# Nanobody mutations against a Sphingomonas tail assembly chaperone

The target is a tail assembly chaperone from Sphingomonas.

Target sequence: MLLSRDAILAAPIPTSDVEVPEWGGTVRIRALSARARVDLLDAIYANDAAHTAWKEDQALPEVEREGLPRVDLYEQAILTVIFGIVDENGDQMFSVADYDAFAELDYQTIVSLWQAMQEHARRDPESLKKNSAPARKGASSSGSLSRSAKR

Starting nanobody, numbered sequentially along the chain: EVQVVESGGGLVQPGGSLRLSCAASGFSLSDPNVAVGWYRQAPGNQHERVAIITYSGKSYYPDSVKGRFTISRDNAKNTGYLQMNSLKSEDTAVYYCATKYVSEDGEFTDYWGQGTQVTVSS

This is the structural model for those sequences.
């Protein structure tokens, strides 16, 4: 039976519940939506631009500096987890504004949640099909040379 | 089969202009999960980002090129561009087009071109 407009728009989004014993509870995660991925890329490049501006200001003689505030680069695992955690309705619970708070959390816990997001994506039949047999993880050029995000 | 190929480099005198092209194949630059950037590397130096454009249309430049370089893209031609004006000798470098893709599990993949030489010399 063909799905109606309303049924398609109301379709549940696949989520996974992840136990986080060190936090005393459960976190719900989902695969990143296309919108979340756009926002994540925008956040990374806005952050990198601010970091670059701060570094350029610091390279000036002290009397010539504008005095820009220090900006550290975002950790990608932390950003990914921020965008992947959802509430009971599947809505994103955090945003880039929460980065500093997340950066104070135990990093190994963040990595575990990021690994759980990767496992969640792999269990999706379409995702498993795409990920299980690429010549090199989809469409990256010659392997390890394309892995670094240079500044 | 995914690749980006730069073109438009060459020798130019100080104060001149060049436009670099970045032709994408095997994927679409109109994909919202793809960002396009231009990087350069002079001998003995690290890569320097000189322009980024995201799907949302935001663009970013370091102070060294701000006001002189403009990044753009033509989605119909699946091609990115870097317009470089008021060129200086310190702009001499190999210029690379690079794209960054983010997957639904938050992993990033970069696709780099082979580079095109820009030489600014009198």
């Amino acid at each position: 039976m063909l799905l109606s407009r309303d049924a398609i728009l109301a379709a549940p989004i696949p989520t996974s519940d992840v136990e986080v014993p060190e936090w005393g509870g459960t976190v719900r995660i989902r695969a990143l939506s296309a919108r979340a991925r756009v926002d994540l890329l925008d956040a990374i490049y806005a952050n990198d631009a601010a970091h670059t501006a701060w570094k350029e200001d610091q390279a000036l003689p002290e009397v010539e500096r504008e005095g820009l505030p220090r900006v550290d680069l975002y950790e990608q695992a932390i950003l990914t987890v921020i965008f992947g955690i959802v509430d009971e309705n599947g809505d994103q619970m955090f945003s880039v504004a929460d980065y500093d708070a997340f950066a104070e959390l135990d990093y190994q816990t963040i990595v575990s949640l990021w690994q759980a997001m990767q496992e969640h994506a792999r269990r999706d039949p379409e995702s498993l099909k795409k990920n299980s047999a690429p010549a090199r993880k989809g469409a990256s050029s010659s392997g390890s040379l394309s892995r670094s995000a240079k500044r | 089969e995914v690749q980006v190929v730069e073109s438009g480099g060459g020798l130019v005198q100080p104060g001149g202009s060049l436009r670099l092209s970045c032709a994408a194949s095997g994927f679409s630059l109109s994909d919202p999960n793809v960002a396009v950037g231009w990087y350069r590397q002079a001998p003995g130096n690290q890569h320097e980002r000189v322009a980024i454009i995201t799907y949302s249309g935001k663009s970013y430049y370091p102070d060294s090129v701000k006001g002189r370089f403009t990044i753009s893209r033509d989605n119909a031609k699946n091609t990115g561009y870097l317009q470089m004006n008021s060129l200086k000798s310190e702009d001499t470098a190999v210029y690379y087009c690079a794209t960054k893709y983010v997957s639904e599990d938050g992993e990033f993949t970069d696709y780099w071109g082979q580079g095109t030489q820009v030489t600014v010399s009198s």

All structures and changes in binding described here come from computation, not from measurement.

## The CDR3 loop

The binder's E104 rests on target A31, forms a backbone-to-backbone hydrogen bond with target L32 and lies near the like-charged target D124. What does E104I do?

Prediction: Binding is expected to fall sharply, and the model finds no reliable placement for the binder. The contacts do not explain this, since isoleucine could keep the backbone bond. The starting design stays.

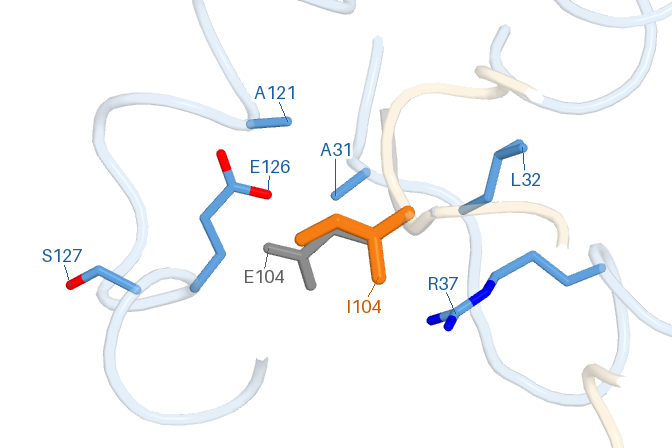
E104I, with the old side chain gray, the new one orange and target residues, including A31 and L32, blue. In every panel, a dashed line is a polar contact in that particular model; the text goes by what most predictions agree on, which may be fewer bonds.

Next door, the binder's D105 lies against target Q118 and A121. How does D105L fare?

Prediction: Predicted affinity is about the same, and the mutation is not kept. In a shifted pose, leucine touches the same residues and its backbone hydrogen-bonds to target W114, while binder Y101 bonds to target R37. The negative charge here seems dispensable.

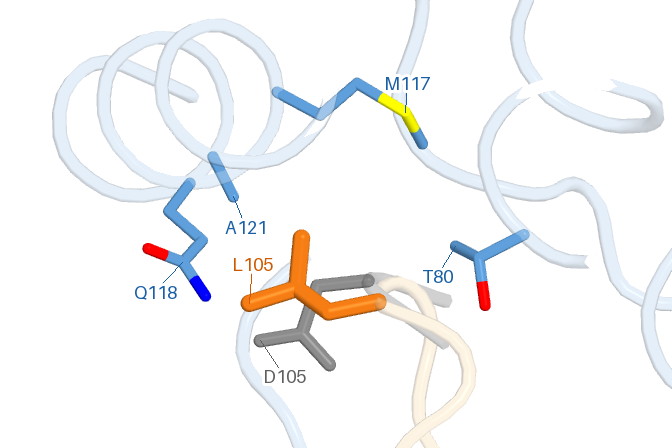
D105L beside target M117, Q118 and A121.

The binder's Y101 only grazes target R37. What follows from Y101Q?

Prediction: The modelled interface improves, making this the best design so far. Glutamine has no lasting contact with the target, but the binder shifts: its K58 gains a salt bridge to target D42, and its G106 backbone a hydrogen bond to target W114. The benefit is probably indirect.

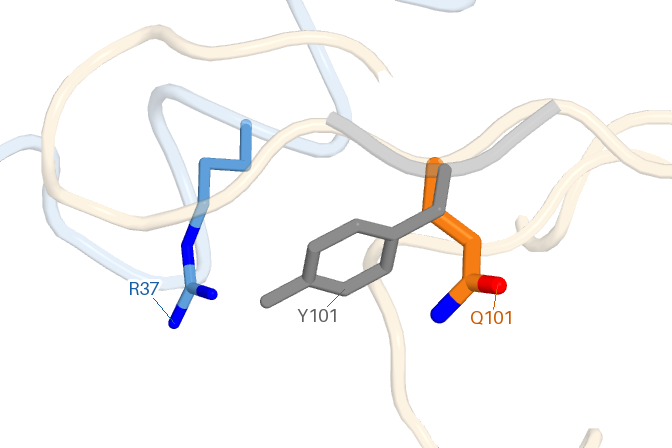
Y101Q near target R37.

## Around the target helix bearing L41 and D42

In CDR2, the binder's T54 hydrogen-bonds to target D42 and sits against both it and target Y45. What is the effect of T54F?

Prediction: This design is far less likely to bind, by the model, and has no dependable pose. Phenylalanine removes the hydroxyl and probably crowds the helix, so T54 stays.

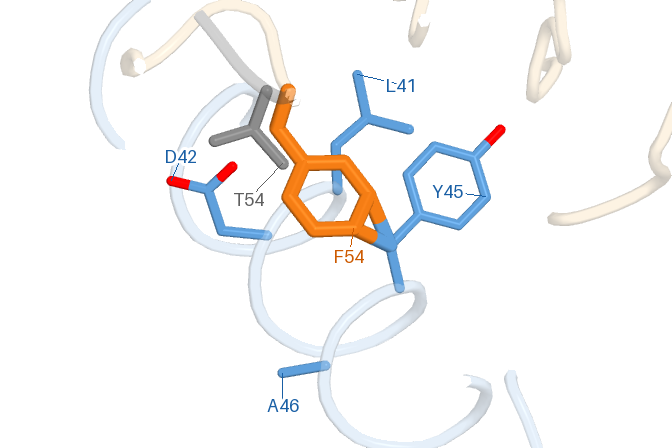
T54F facing target L41, D42 and Y45.

The binder's N33 in CDR1 touches target R37, while its D110 in CDR3 has no steady partner on the target. What happens with N33Q and D110R together?

Prediction: The pair is expected to hurt greatly and is dropped. No convincing complex emerges. Either the longer amide or the charge reversal could be responsible.

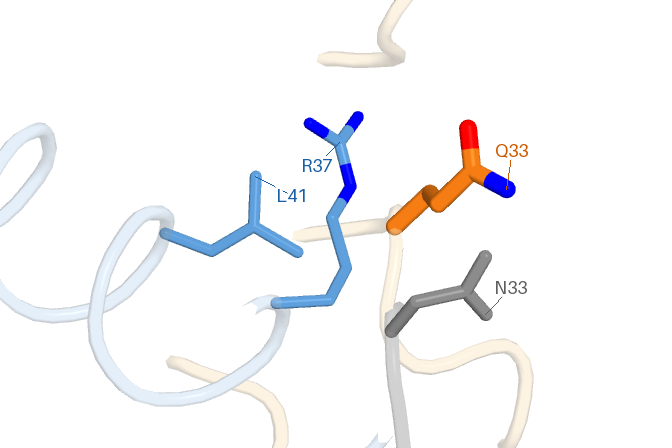
N33Q near target R37 and L41.

The binder's K100 lies across target L41 and Y45. What if K100F is combined with D110T, at that same unengaged CDR3 position?

Prediction: Predicted affinity is lower, and neither mutation is kept. Phenylalanine touches target Y45 but not L41, and threonine meets target S148. As the pose shifts, the backbone bond to target W114 passes from binder G106 to D105, and G106 bonds to target Q76. Losing the L41 contact may matter, but the two mutations cannot be judged separately.

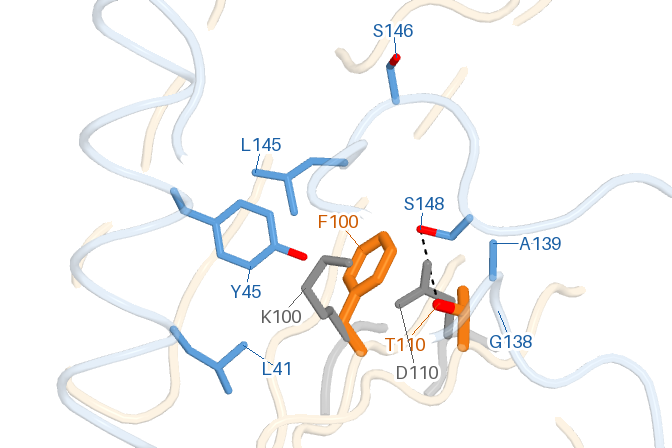
K100F and D110T with target L41, Y45 and S148.

The binder's F108 nestles against target L40, I44 and Q76. How does the design respond to F108H?

Prediction: The modelled interface deteriorates severely, leaving the binder's position uncertain. A smaller, more polar ring is likely a poor match for leucine and isoleucine. F108 is retained.

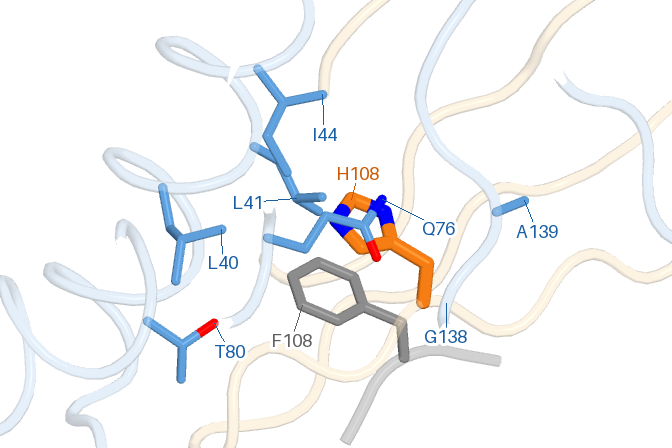
F108H laid onto the earlier design's pose, with target L40, I44 and Q76.

Back at the binder's K100, against target L41 and Y45, what does K100R bring?

Prediction: It is predicted to boost binding and joins Y101Q in the best design so far. Arginine rests on target L41 and the pose adjusts. The backbones of binder D105 and G106 bond to target W114 and Q76 respectively, and binder E107 bonds to target Q118. Binder G106 gives up target W114, and binder D63 no longer leans on target E56. Arginine keeps the positive charge with a longer reach, which may seat CDR3 better.

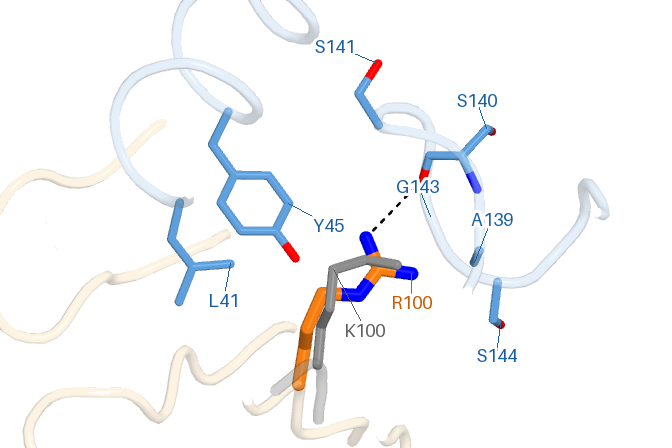
K100R beside target L41 and Y45.

The binder's S56 hydrogen-bonds to target D42. What comes of S56D?

Prediction: Predicted affinity is much lower, and the model cannot settle on a pose. Aspartate replaces a hydrogen-bond donor with a negative charge that probably repels target D42. Serine stays.

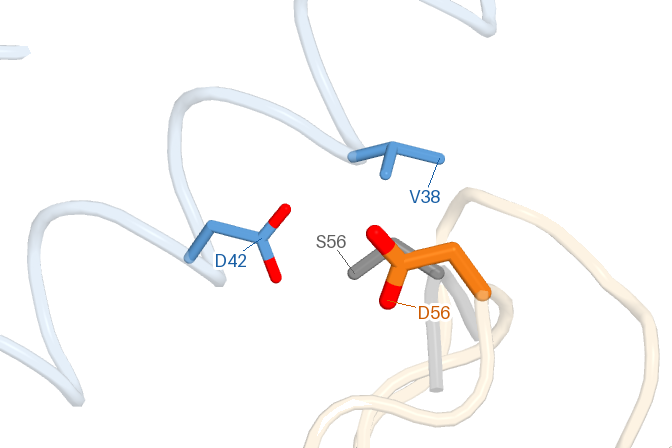
S56D laid onto the earlier design's pose, near target V38 and D42.

## The target surface from R37 to I44

With the binder's F108 still against target L40, I44 and Q76, how does F108M compare?

Prediction: It is expected to hurt and is not adopted. Methionine reaches the same residues, but the pose moves and binder E107 loses its bond to target Q118. A flexible hydrophobic chain seems only a partial substitute for the rigid ring.

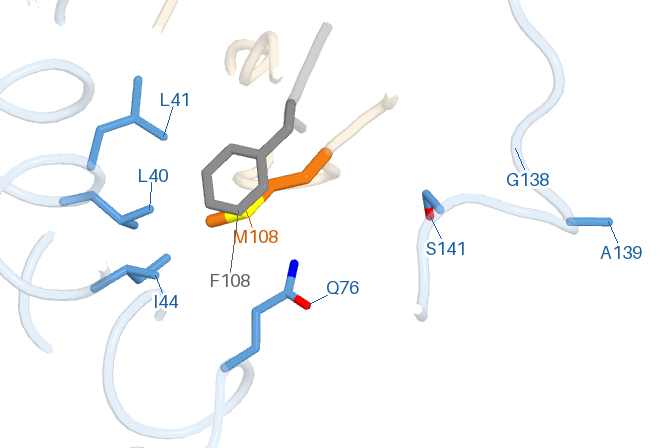
F108M among target L40, I44 and Q76.

And what about F108A, replacing the same ring at target L40, I44 and Q76?

Prediction: The mutation is predicted to diminish binding greatly, so phenylalanine remains. The binder shifts, and alanine merely brushes target Q76. Taken with histidine and methionine, this suggests that the site needs both bulk and nonpolar character.

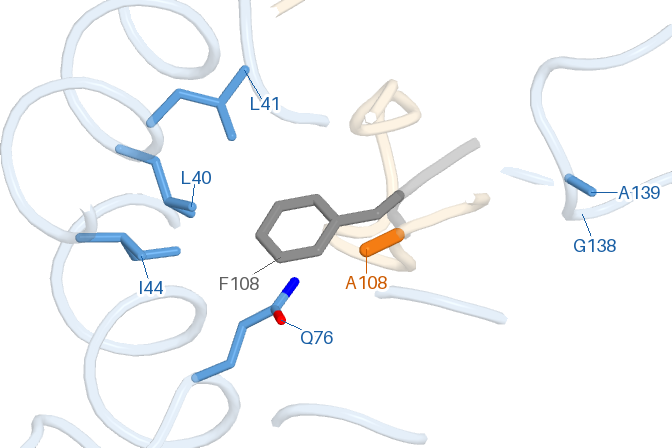
F108A with target L40, I44 and Q76.

The binder's V102 contacts target R37 and L41, and its backbone hydrogen-bonds to that arginine. What does V102L change?

Prediction: By the model, the design is much less likely to bind, with no trustworthy pose. Leucine is also hydrophobic, so the likely problem is shape: it is longer and branches farther from the backbone. Valine is kept.

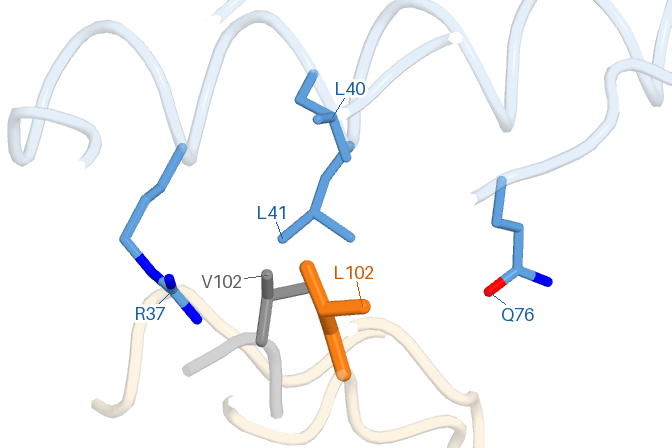
V102L beside target R37, L40 and L41.

The binder's T54 now sits against target L41 and D42, still hydrogen-bonding to the latter. How does T54H turn out?

Prediction: The modelled interface deteriorates badly, and the binder cannot be placed reliably. Histidine can form hydrogen bonds yet fares like phenylalanine, suggesting too little room for a ring. Threonine remains.

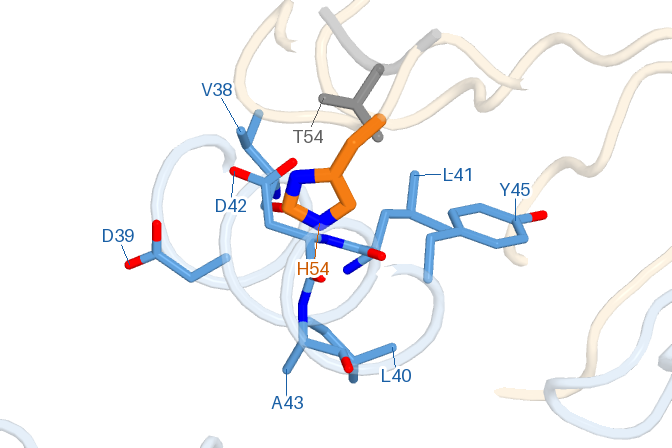
T54H laid onto the earlier design's pose, with target L41, D42 and Y45.

## The loops around target R37

The binder's N33 touches and hydrogen-bonds to target R37, while its Q101 makes no steady contact. What results from N33A together with Q101Y?

Prediction: Predicted affinity is higher, and this becomes the best design so far. In an adjusted pose, alanine rests on target R37 and the restored tyrosine hydrogen-bonds to it. Neither mutation can take the credit alone. Since glutamine is favored in the earlier comparison, the preference at binder position 101 may depend on the surrounding residues.

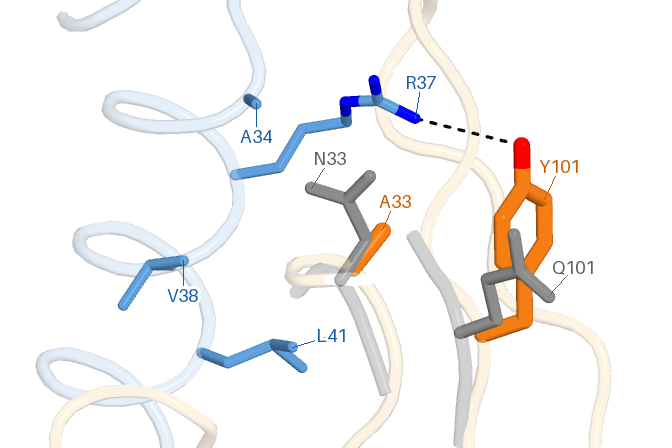
N33A and Q101Y around target A34, R37 and L41.

The binder's V102 retains its backbone bond to target R37 and its contacts with target R37 and L41. Where does V102E lead?

Prediction: It is expected to hurt substantially and is set aside. The model gives no credible pose. Although glutamate might pair with arginine, placing a charge against target L41 probably costs more.

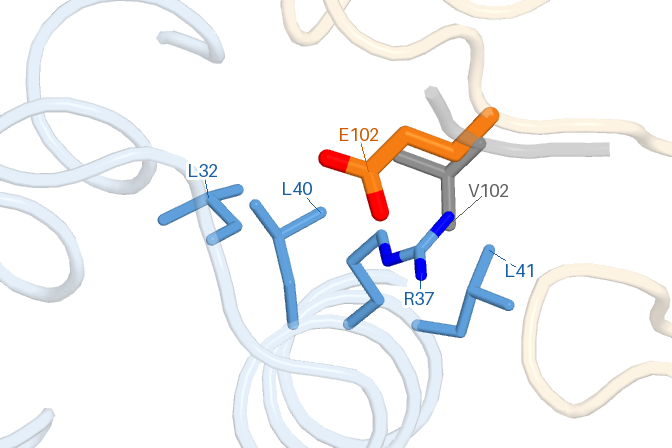
V102E laid onto the earlier design's pose, near target R37, L40 and L41.

The binder's A33 lies against target R37. What is the outcome of A33M?

Prediction: The design is less likely to bind, by the model, so alanine stays. Methionine touches target A34 as well as R37, and binder A35 meets target Y45. In the shifted pose, however, binder P32 leaves target A34, and binder T54 loses its packing against target L41 and D42. The larger side chain appears to gain contacts at its neighbors' expense.

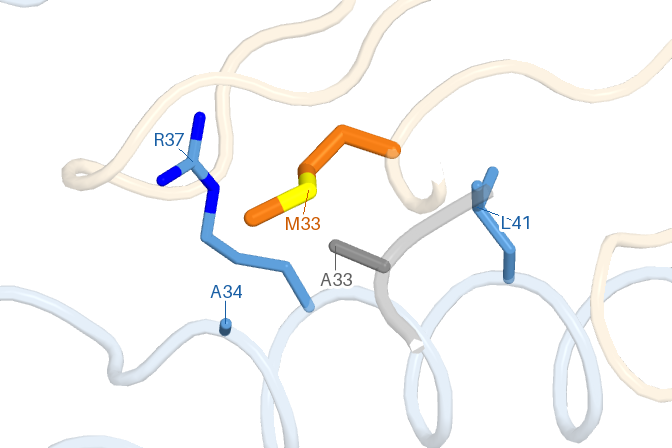
A33M beside target A34, R37 and L41.

The binder's S103 makes only glancing contact with target L32 and R37. What does S103G do?

Prediction: Predicted affinity is essentially unchanged, and serine is kept. The pose moves, but glycine skims the same residues, so the serine side chain probably contributes little.

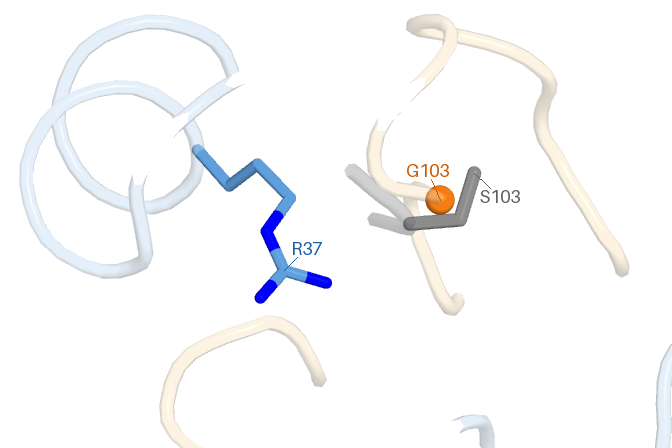
S103G near target R37.

## CDR2 beside target Y45

The binder's Y60 hydrogen-bonds to the side chain and backbone of target D42 and covers target Y45, A46 and A49. How does Y60V fare?

Prediction: Modelled binding holds about level, and the mutation is not carried forward. Valine keeps the contacts with target Y45 and A49. As the binder shifts, its K58 settles against target D42 in a salt bridge, which may offset the lost hydrogen bonds.

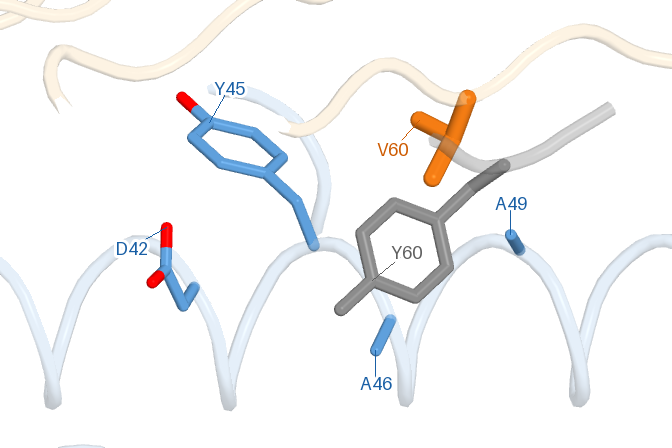
Y60V facing target D42, Y45, A46 and A49.

## The whole interface

The best design overall differs from the start by N33A and K100R, with binder position 101 back at tyrosine. Its predicted binding is far better than the start's, and its interface is modelled with confidence.

Final sequence: EVQVVESGGGLVQPGGSLRLSCAASGFSLSDPAVAVGWYRQAPGNQHERVAIITYSGKSYYPDSVKGRFTISRDNAKNTGYLQMNSLKSEDTAVYYCATRYVSEDGEFTDYWGQGTQVTVSS

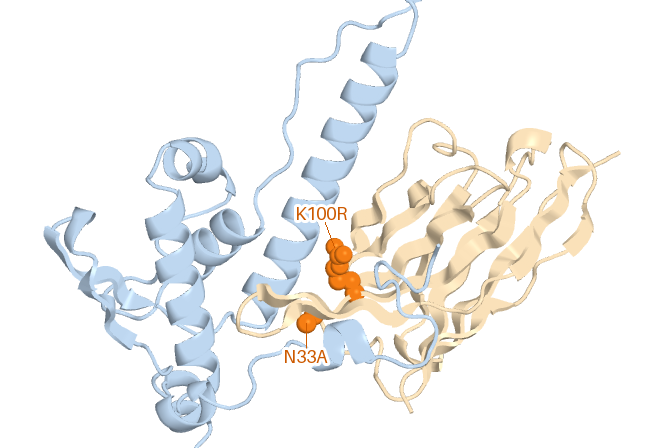
The final complex, with the target pale blue, the binder pale orange and the side chains that differ from the start as orange spheres.

The predictions favor a binder that fits closely along the target's helical surface from R37 to A49. In CDR3, they favor a large nonpolar ring at 108 against target L40 and I44, compact valine at 102 against target R37 and L41, and arginine over lysine at 100, touching target L41 and hydrogen-bonding to target Y45. Glutamate is preferred to isoleucine at binder position 104, for unclear reasons. Target D42 is best served by the small hydroxyl side chains of binder T54 and S56, and target R37 by binder A33 paired with Y101.

Binder positions 60, 103 and 105 each tolerate the one substitution tried. The predictions argue against rings at binder position 54, negative charge at 56 or 102, longer side chains at 33 or 102, and a small, polar or flexible replacement for F108.